# A Helical Minibinder for a Streptomyces ROK Family Protein

A leucine on a helix of the target, a ROK family protein from an unclassified Streptomyces, lay among a cluster of side chains from a 63-residue minibinder. All structures and binding changes described here were predicted by computation, not observed in experiments.

Target sequence: MFLNDAHAFLLGEWRAGAARGHHRCVGITLGTGVGSAFAVDGDVRRTGPGVPPRGRVDLLREGGRPLEDWVSRRAILARYGGDEPDGSLDVREIADRARAGERRARHVFDETFTTLGTVLAPCLRAFDATALVVGGAMAASWDLIRPALRAGLGDTPVTLRAGALGENATLIGAAAYVT

Starting binder: SEKEEIKKQLYKLFKKFKAKGDIKKASLVEEIIDYLEKMNPNMSKAKKELLYSAYKEAIKFLQ

Predicted structure:
């Protein structure tokens, strides 16, 4: 089996980080796109109740559009809009504006991550997940993401956490996988 | 120090996998060493302890 970044992330967080102690857990990586992994006791699942085809949440759709069209870096930038003097705006800058109180920036984060939670909730319930761990470059904005994501998840009974190991999670997961 | 002891064990694993011709595991260990070396010295004590514990788990898996 080939180990991808989301699988390595979840395995590392399960063995040594934010998913430790959870029998059934799900990892989401938020970078250029959306990566995912579903696991039972460290065994990555690509089928089964609540597991999207091949374990890929980016194949899920909302409003007839793939999940990536809602939650990718590109989608966030597009939804924020506005004039950029040199086209250098990134998601971190939008996050800084949201923290500074800019309503448009806050609304983009709220809409983006509430939508993510709404789409994930049925998968998490059917999989009987107890933890959802979020990583990737965009997880640096956890303070903005967590409340919106929790709102979209509603009463889904998962412990919701940012990854604890940063970029090391994938290395730890790879070490666990190859043994 | 704890960092140096972890690094010493990782170098031992690197030499082991290189000698066995296990290029993928040797490369993985080398990457882990690189991340340990560039660990942010200003991180909290709690975060540092968590990462050291994670590196020790990785060494345990690879032995």
């Amino acid at each position: 089996m080939f180990l991808n970044d989301a699988h390595a992330f979840l395995l590392g967080e399960w063995r040594a980080g934010a998913a430790r102690g959870h029998h059934r857990c799900v990892g989401i990586t938020l970078g250029t796109g959306v990566g995912s992994a579903f696991a039972v006791d460290g065994d990555v699942r690509r089928t089964g109740p609540g597991v999207p085809p091949r374990g890929r949440v980016d194949l899920l759709r909302e409003g007839g559009r793939p999940l990536e069209d809602w939650v990718s870096r590109r989608a966030i930038l597009a939804r924020y809009g506005g004039d950029e003097p040199d086209g250098s705006l990134d998601v971190r800058e939008i996050a800084d504006r949201a923290r500074a109180g800019e309503r448009r920036a806050r609304h983009v984060f709220d809409e983006t991550f509430t939508t993510l939670g709404t789409v994930l909730a049925p998968c998490l319930r059917a999989f009987d997940a107890t933890a959802l761990v979020v990583g990737g470059a965009m997880a640096a904005s956890w303070d903005l993401i967590r409340p919106a994501l929790r709102a979209g998840l509603g009463d889904t009974p998962v412990t919701l956490r940012a990854g604890a190991l940063g970029e090391n999670a994938t290395l730890i997961g790879a070490a666990a996988y190859v043994t | 120090s704890e960092k140096e002891e972890i690094k010493k064990q990782l170098y031992k694993l690197f030499k082991k996998f290189k000698a066995k011709g296990d290029i993928k595991k040797a490369s993985l260990v080398e990457e882990i060493i690189d991340y340990l070396e560039k660990m942010n010295p200003n991180m909290s004590k709690a975060k540092k302890e968590l990462l050291y514990s994670a590196y020790k788990e990785a060494i345990k898996f690879l032995q």

That leucine, Leu171, met Leu28, Glu31, Ile32 and Tyr35 of the binder's second helix. The binder's third helix ran from the target loop at Ala164 and Leu165, past Asn168, to Ala175 and Thr179. Each candidate was made from, and compared with, the best design so far, called the reference.

## The central helix and its flanks

Swapped into the starting binder, Ala54 to Ile and Tyr55 to Ile were predicted to impair binding severely. Ala54 had rested against target Leu165 and Ile172, while Tyr55 had hydrogen-bonded to target Asn168. No reliable pose emerged, perhaps through crowding, loss of that bond, or both.

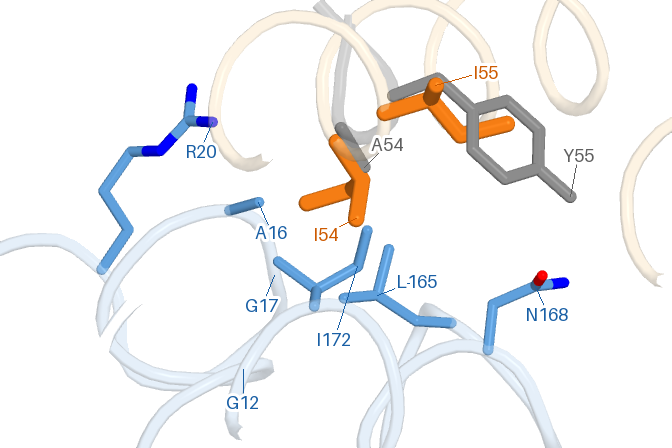
Ala54 to Ile and Tyr55 to Ile on the earlier pose, with old side chains gray, new ones orange, and target residues, including Leu165, Asn168 and Ile172, blue. Only one of the repeated predictions is pictured each time, with dashes for its possible hydrogen bonds; some don't hold up in repeat predictions, and the text doesn't count them.

Glu31 to His with Leu51 to Ser was, by prediction, highly detrimental to binding. Glu31 had touched target Leu171, and Leu51 had covered target Leu165 and Asn168. The candidate could not be placed confidently, and neither substitution could be blamed alone.

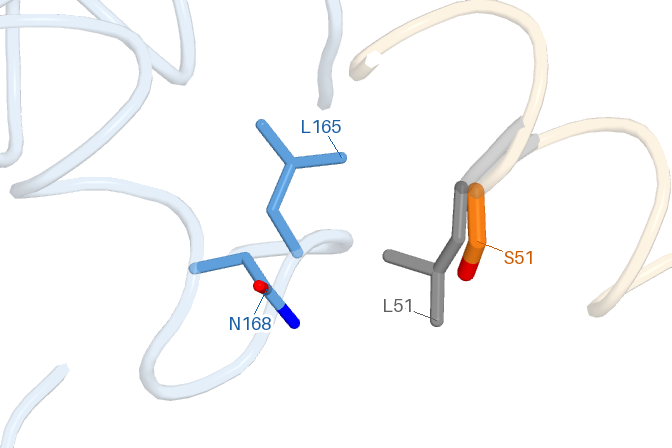
Leu51 to Ser, overlaid on the earlier pose beside target Leu165 and Asn168.

Lys25 to Phe and Ala54 to Phe yielded a much looser binder in the model. Aromatic rings replaced side chains that had met target Val178 and the Leu165–Ile172 pair, respectively, and the binding arrangement became uncertain.

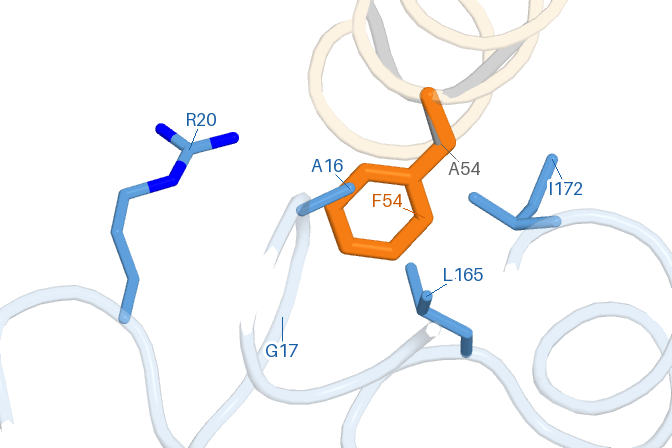
Ala54 to Phe, overlaid on the earlier pose near target Leu165 and Ile172.

Introduced alone, Leu62 to Ile sharply impaired predicted binding. The leucine had lain against target Ala175, and its isomer gave no dependable pose. Since both are hydrophobic, shape or isoleucine's lower helix propensity probably mattered.

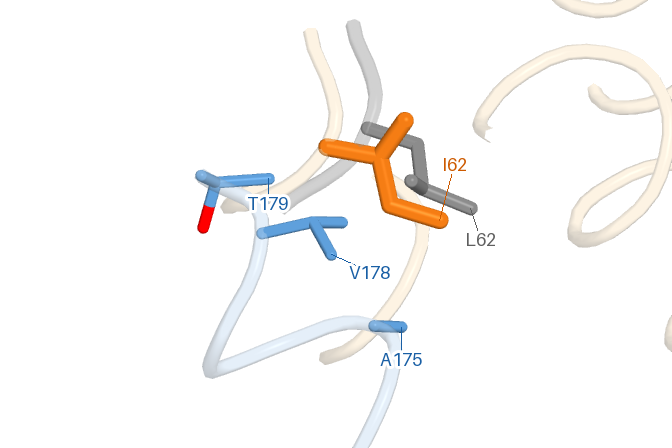
Leu62 to Ile beside target Ala175, Val178 and Thr179.

Glu31 to Lys with Met43 to Leu was predicted to benefit binding, and this candidate became the reference. Lys31 packed against target Leu171 as the glutamate had, while binder loop position 43 made no lasting target contact before or after. The contacts did not explain the gain.

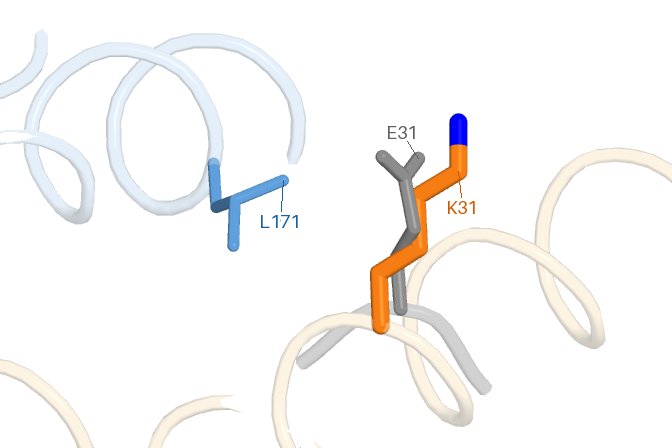
Glu31 to Lys beside target Leu171.

## The two ends of the binder's third helix

Leu50 to Tyr and Ala58 to His, applied to this reference, yielded a far weaker predicted binder. Leu50 had packed against target Ala164 and Leu165, whereas Ala58 had only grazed target Ile172 and Ala175. Either larger residue might have been why no convincing pose remained.

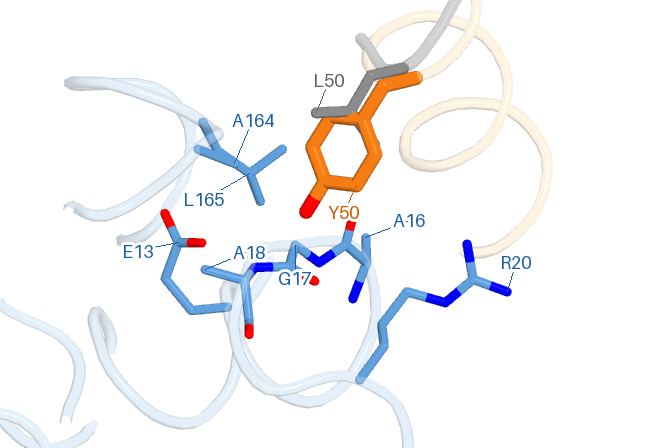
Leu50 to Tyr, overlaid on the earlier pose near target Ala164 and Leu165.

Swapped into the reference, Leu50 to Ala and Leu62 to Phe greatly impaired modelled binding. Phe62 kept target Ala175 and added Thr179, but Ala50 scarcely reached target Leu165. Elsewhere, binder Leu28 and Ile32 lost target Leu171, and binder Tyr35 lost its hydrogen bond to target Glu167.

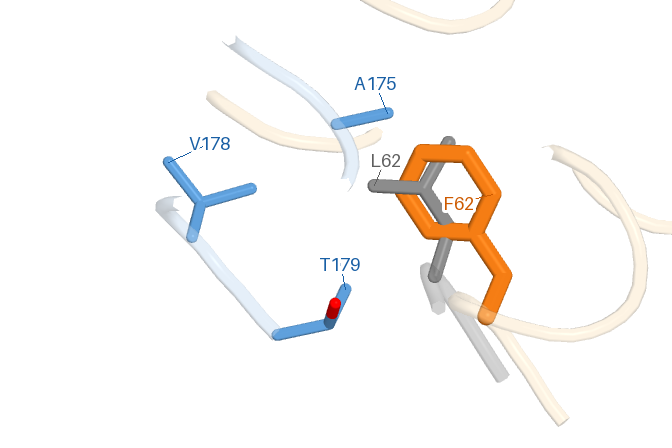
Leu62 to Phe beside target Ala175, Val178 and Thr179.

Lys47 to Gln was expected to be strongly detrimental to binding. The lysine had hydrogen-bonded to the backbone of target Ala164, but the shorter, neutral glutamine held no persistent contact. The binder shifted and its Ala54 lost target Leu165, suggesting that the bond had helped position the helix.

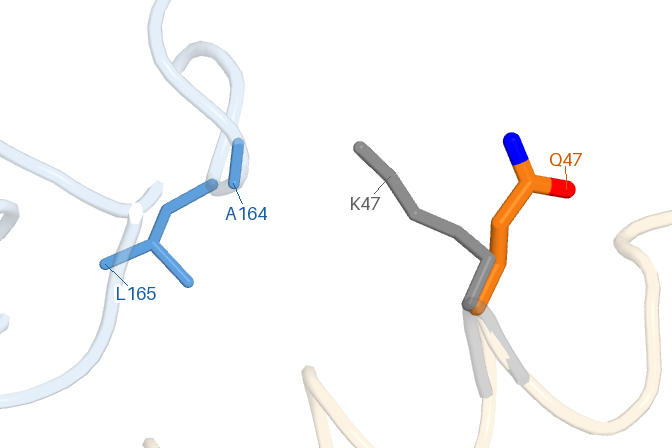
Lys47 to Gln near target Ala164 and Leu165.

Leu50 to Ser yielded a much looser predicted binder. No trustworthy pose remained, plausibly because a small polar side chain could not replace leucine's nonpolar cover over target Ala164 and Leu165.

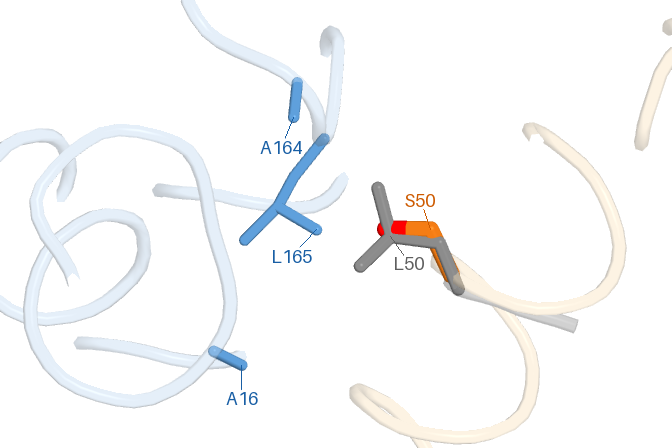
Leu50 to Ser near target Ala16, Ala164 and Leu165.

Introduced together, Phe61 to Leu and Leu62 to Arg severely impaired computed binding. Phe61 had contacted target Arg15, Ala175 and Ala176, and Leu62 had shared Ala175. The pose became unresolved; a charged arginine may have suited this alanine patch poorly, although it was not tested alone.

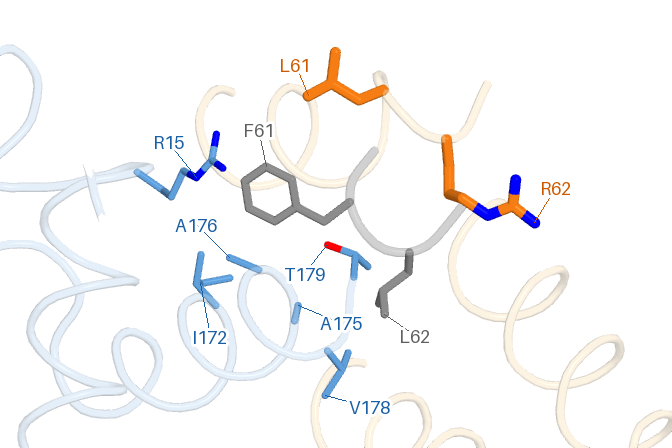
Phe61 to Leu and Leu62 to Arg, overlaid on the earlier pose near target Arg15, Ala175 and Ala176.

## Target Asn168 and the alanine-rich surface

Tyr35 to Ser was predicted to be beneficial for binding and was carried forward. The tyrosine had hydrogen-bonded to target Glu167 and packed against Glu167, Asn168 and Leu171. Serine exchanged all of this for a hydrogen bond to target Asn168, suggesting that a compact polar group suited the position better than broad contact.

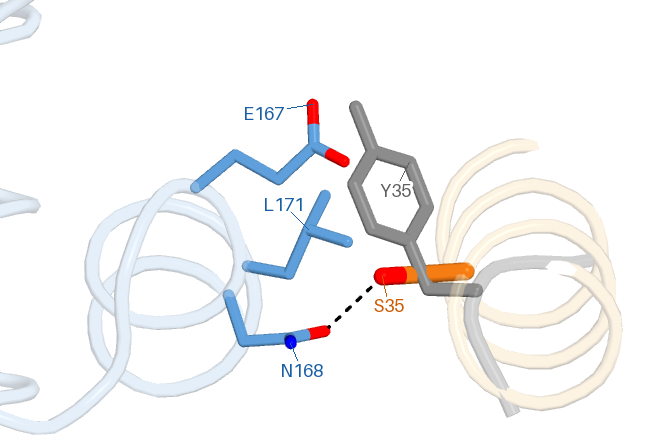
Tyr35 to Ser beside target Glu167, Asn168 and Leu171.

Lys25 to Phe and Ala58 to Ile, applied to this binder, yielded far weaker modelled binding. Lys25 had leaned on target Val178, and Ala58 had just brushed target Ile172 and Ala175. The candidate found no clear placement, so the alanine's light contact may not have meant spare room, though Phe25 could also have been responsible.

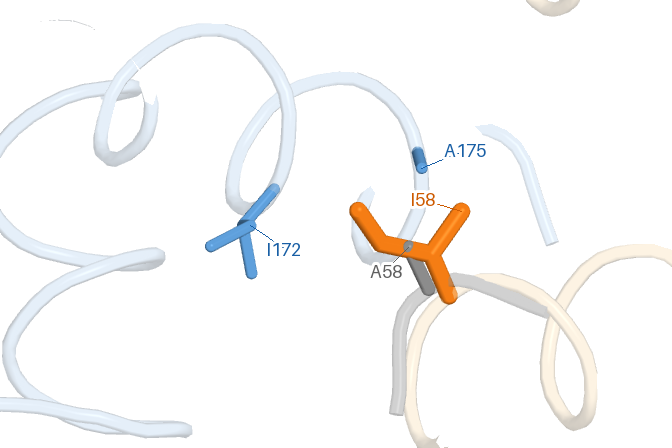
Ala58 to Ile beside target Ile172 and Ala175.

Swapped into the reference, Glu57 to Val and Phe61 to Leu boosted predicted binding, and both were kept. Glu57 had lacked a stable target contact, whereas Val57 packed against target Ala16. Leu61 still met target Arg15, Ala175 and Ala176, without the backbone hydrogen bond that Phe61 had made to target Thr179. The new nonpolar contact may have helped, but the effects were not separated. Leucine's acceptance here also pointed to Arg62 as the likelier problem in the earlier pairing.

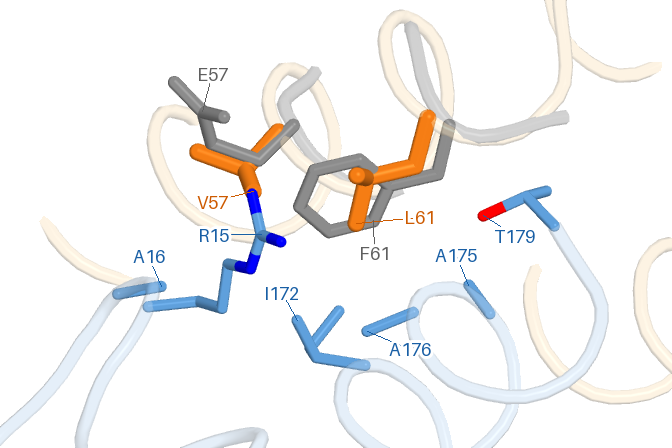
Glu57 to Val and Phe61 to Leu near target Arg15, Ala16, Ala175 and Ala176.

## The target loop and the adjoining helix

Relative to this reference, Lys47 to Leu was computed to be very detrimental to binding. The hydrogen bond to the backbone of target Ala164 gave way to a glancing touch. As with glutamine, the result suggested a need for lysine's long reach and terminal amino group.

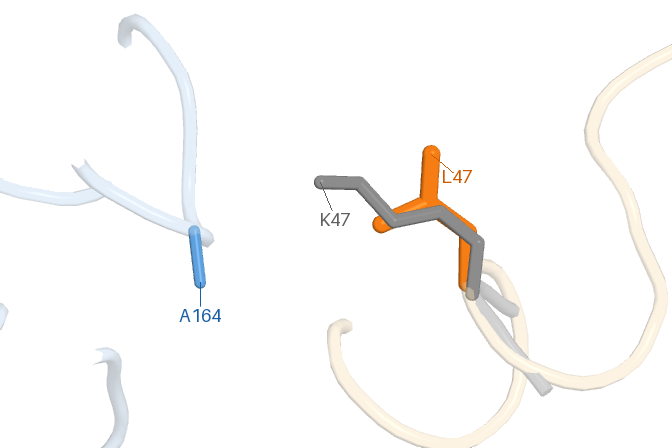
Lys47 to Leu beside target Ala164.

Ala54 to Phe, now applied alone, yielded a far looser predicted binder. Alanine had fitted against target Leu165 and Ile172, but the ring allowed no credible pose. Limited space was the likely cause, consistent with the earlier enlargements here.

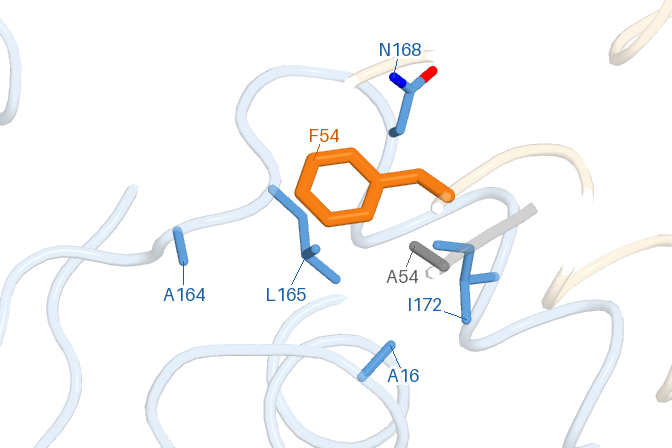
Ala54 to Phe near target Ala16, Leu165 and Ile172.

Placed in the reference, Ser35 to Leu and Leu50 to Glu impaired predicted binding, though less drastically. Leu35 traded the hydrogen bond to target Asn168 for packing against Glu167, Asn168 and Leu171, while Glu50 only skimmed target Ala164 in the loop that leucine had covered. Binder Ala54 also lost target Ile172, and binder Leu61 lost target Ala175.

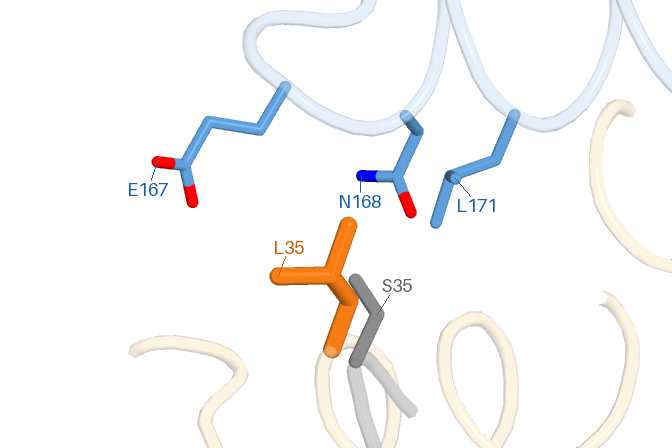
Ser35 to Leu beside target Glu167, Asn168 and Leu171.

Ile32 to Trp was expected to be highly detrimental to binding. Isoleucine had sat against target Leu171, and the candidate had no well-defined pose, perhaps because the indole ring was too bulky.

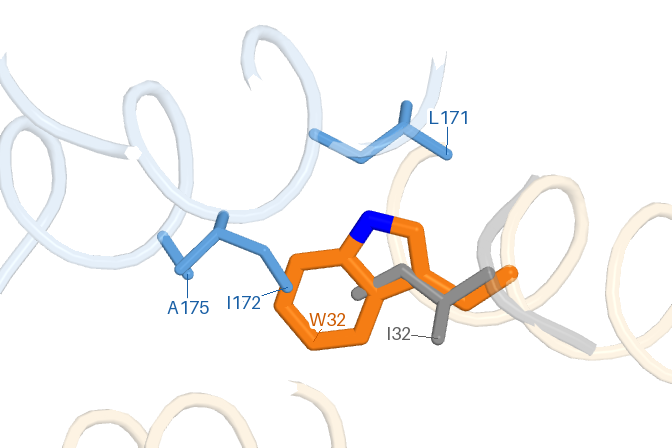
Ile32 to Trp, overlaid on the earlier pose near target Leu171, Ile172 and Ala175.

Ala54 to Leu with Tyr55 to Phe yielded a much weaker binder in the model. The pair added bulk beside target Leu165 and Ile172 and removed the hydroxyl available to bond with target Asn168. Either change could have left the placement uncertain.

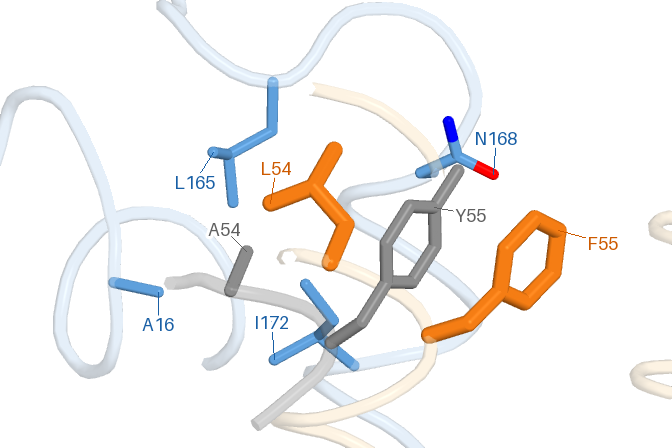
Ala54 to Leu and Tyr55 to Phe near target Leu165, Asn168 and Ile172.

## The whole interface

The best design carried Glu31 to Lys, Tyr35 to Ser, Met43 to Leu, Glu57 to Val and Phe61 to Leu. It was predicted to bind far better than the starting binder, with a confidently modelled interface.

Final binder: SEKEEIKKQLYKLFKKFKAKGDIKKASLVEKIIDSLEKMNPNLSKAKKELLYSAYKVAIKLLQ

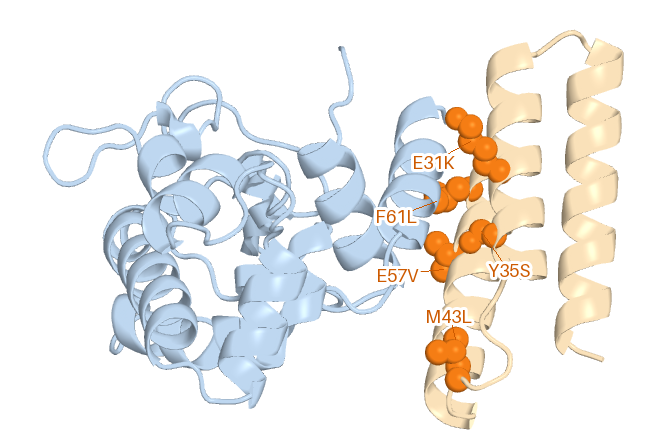
The final complex, with the target pale blue, the binder pale orange, and side chains that differ from the start as orange spheres.

The predictions favored a largely aliphatic binding face. Binder Leu28, Lys31 and Ile32 gathered around target Leu171, binder Leu50 and Leu51 covered target Leu165, and binder Leu61 and Leu62 met target Ala175. Binder Val57 and Lys25 extended the packing to target Ala16 and Val178, respectively. The favored polar residues were Lys47, bonding to the backbone of target Ala164, and Ser35 and Tyr55, bonding to target Asn168.

They also favored keeping binder position 54 small and, less certainly, position 58. The clearest changes to avoid were large rings at 32 or 54, a small polar residue at 50, isoleucine at 62, and replacements at 47 that gave up the hydrogen bond to the target's backbone.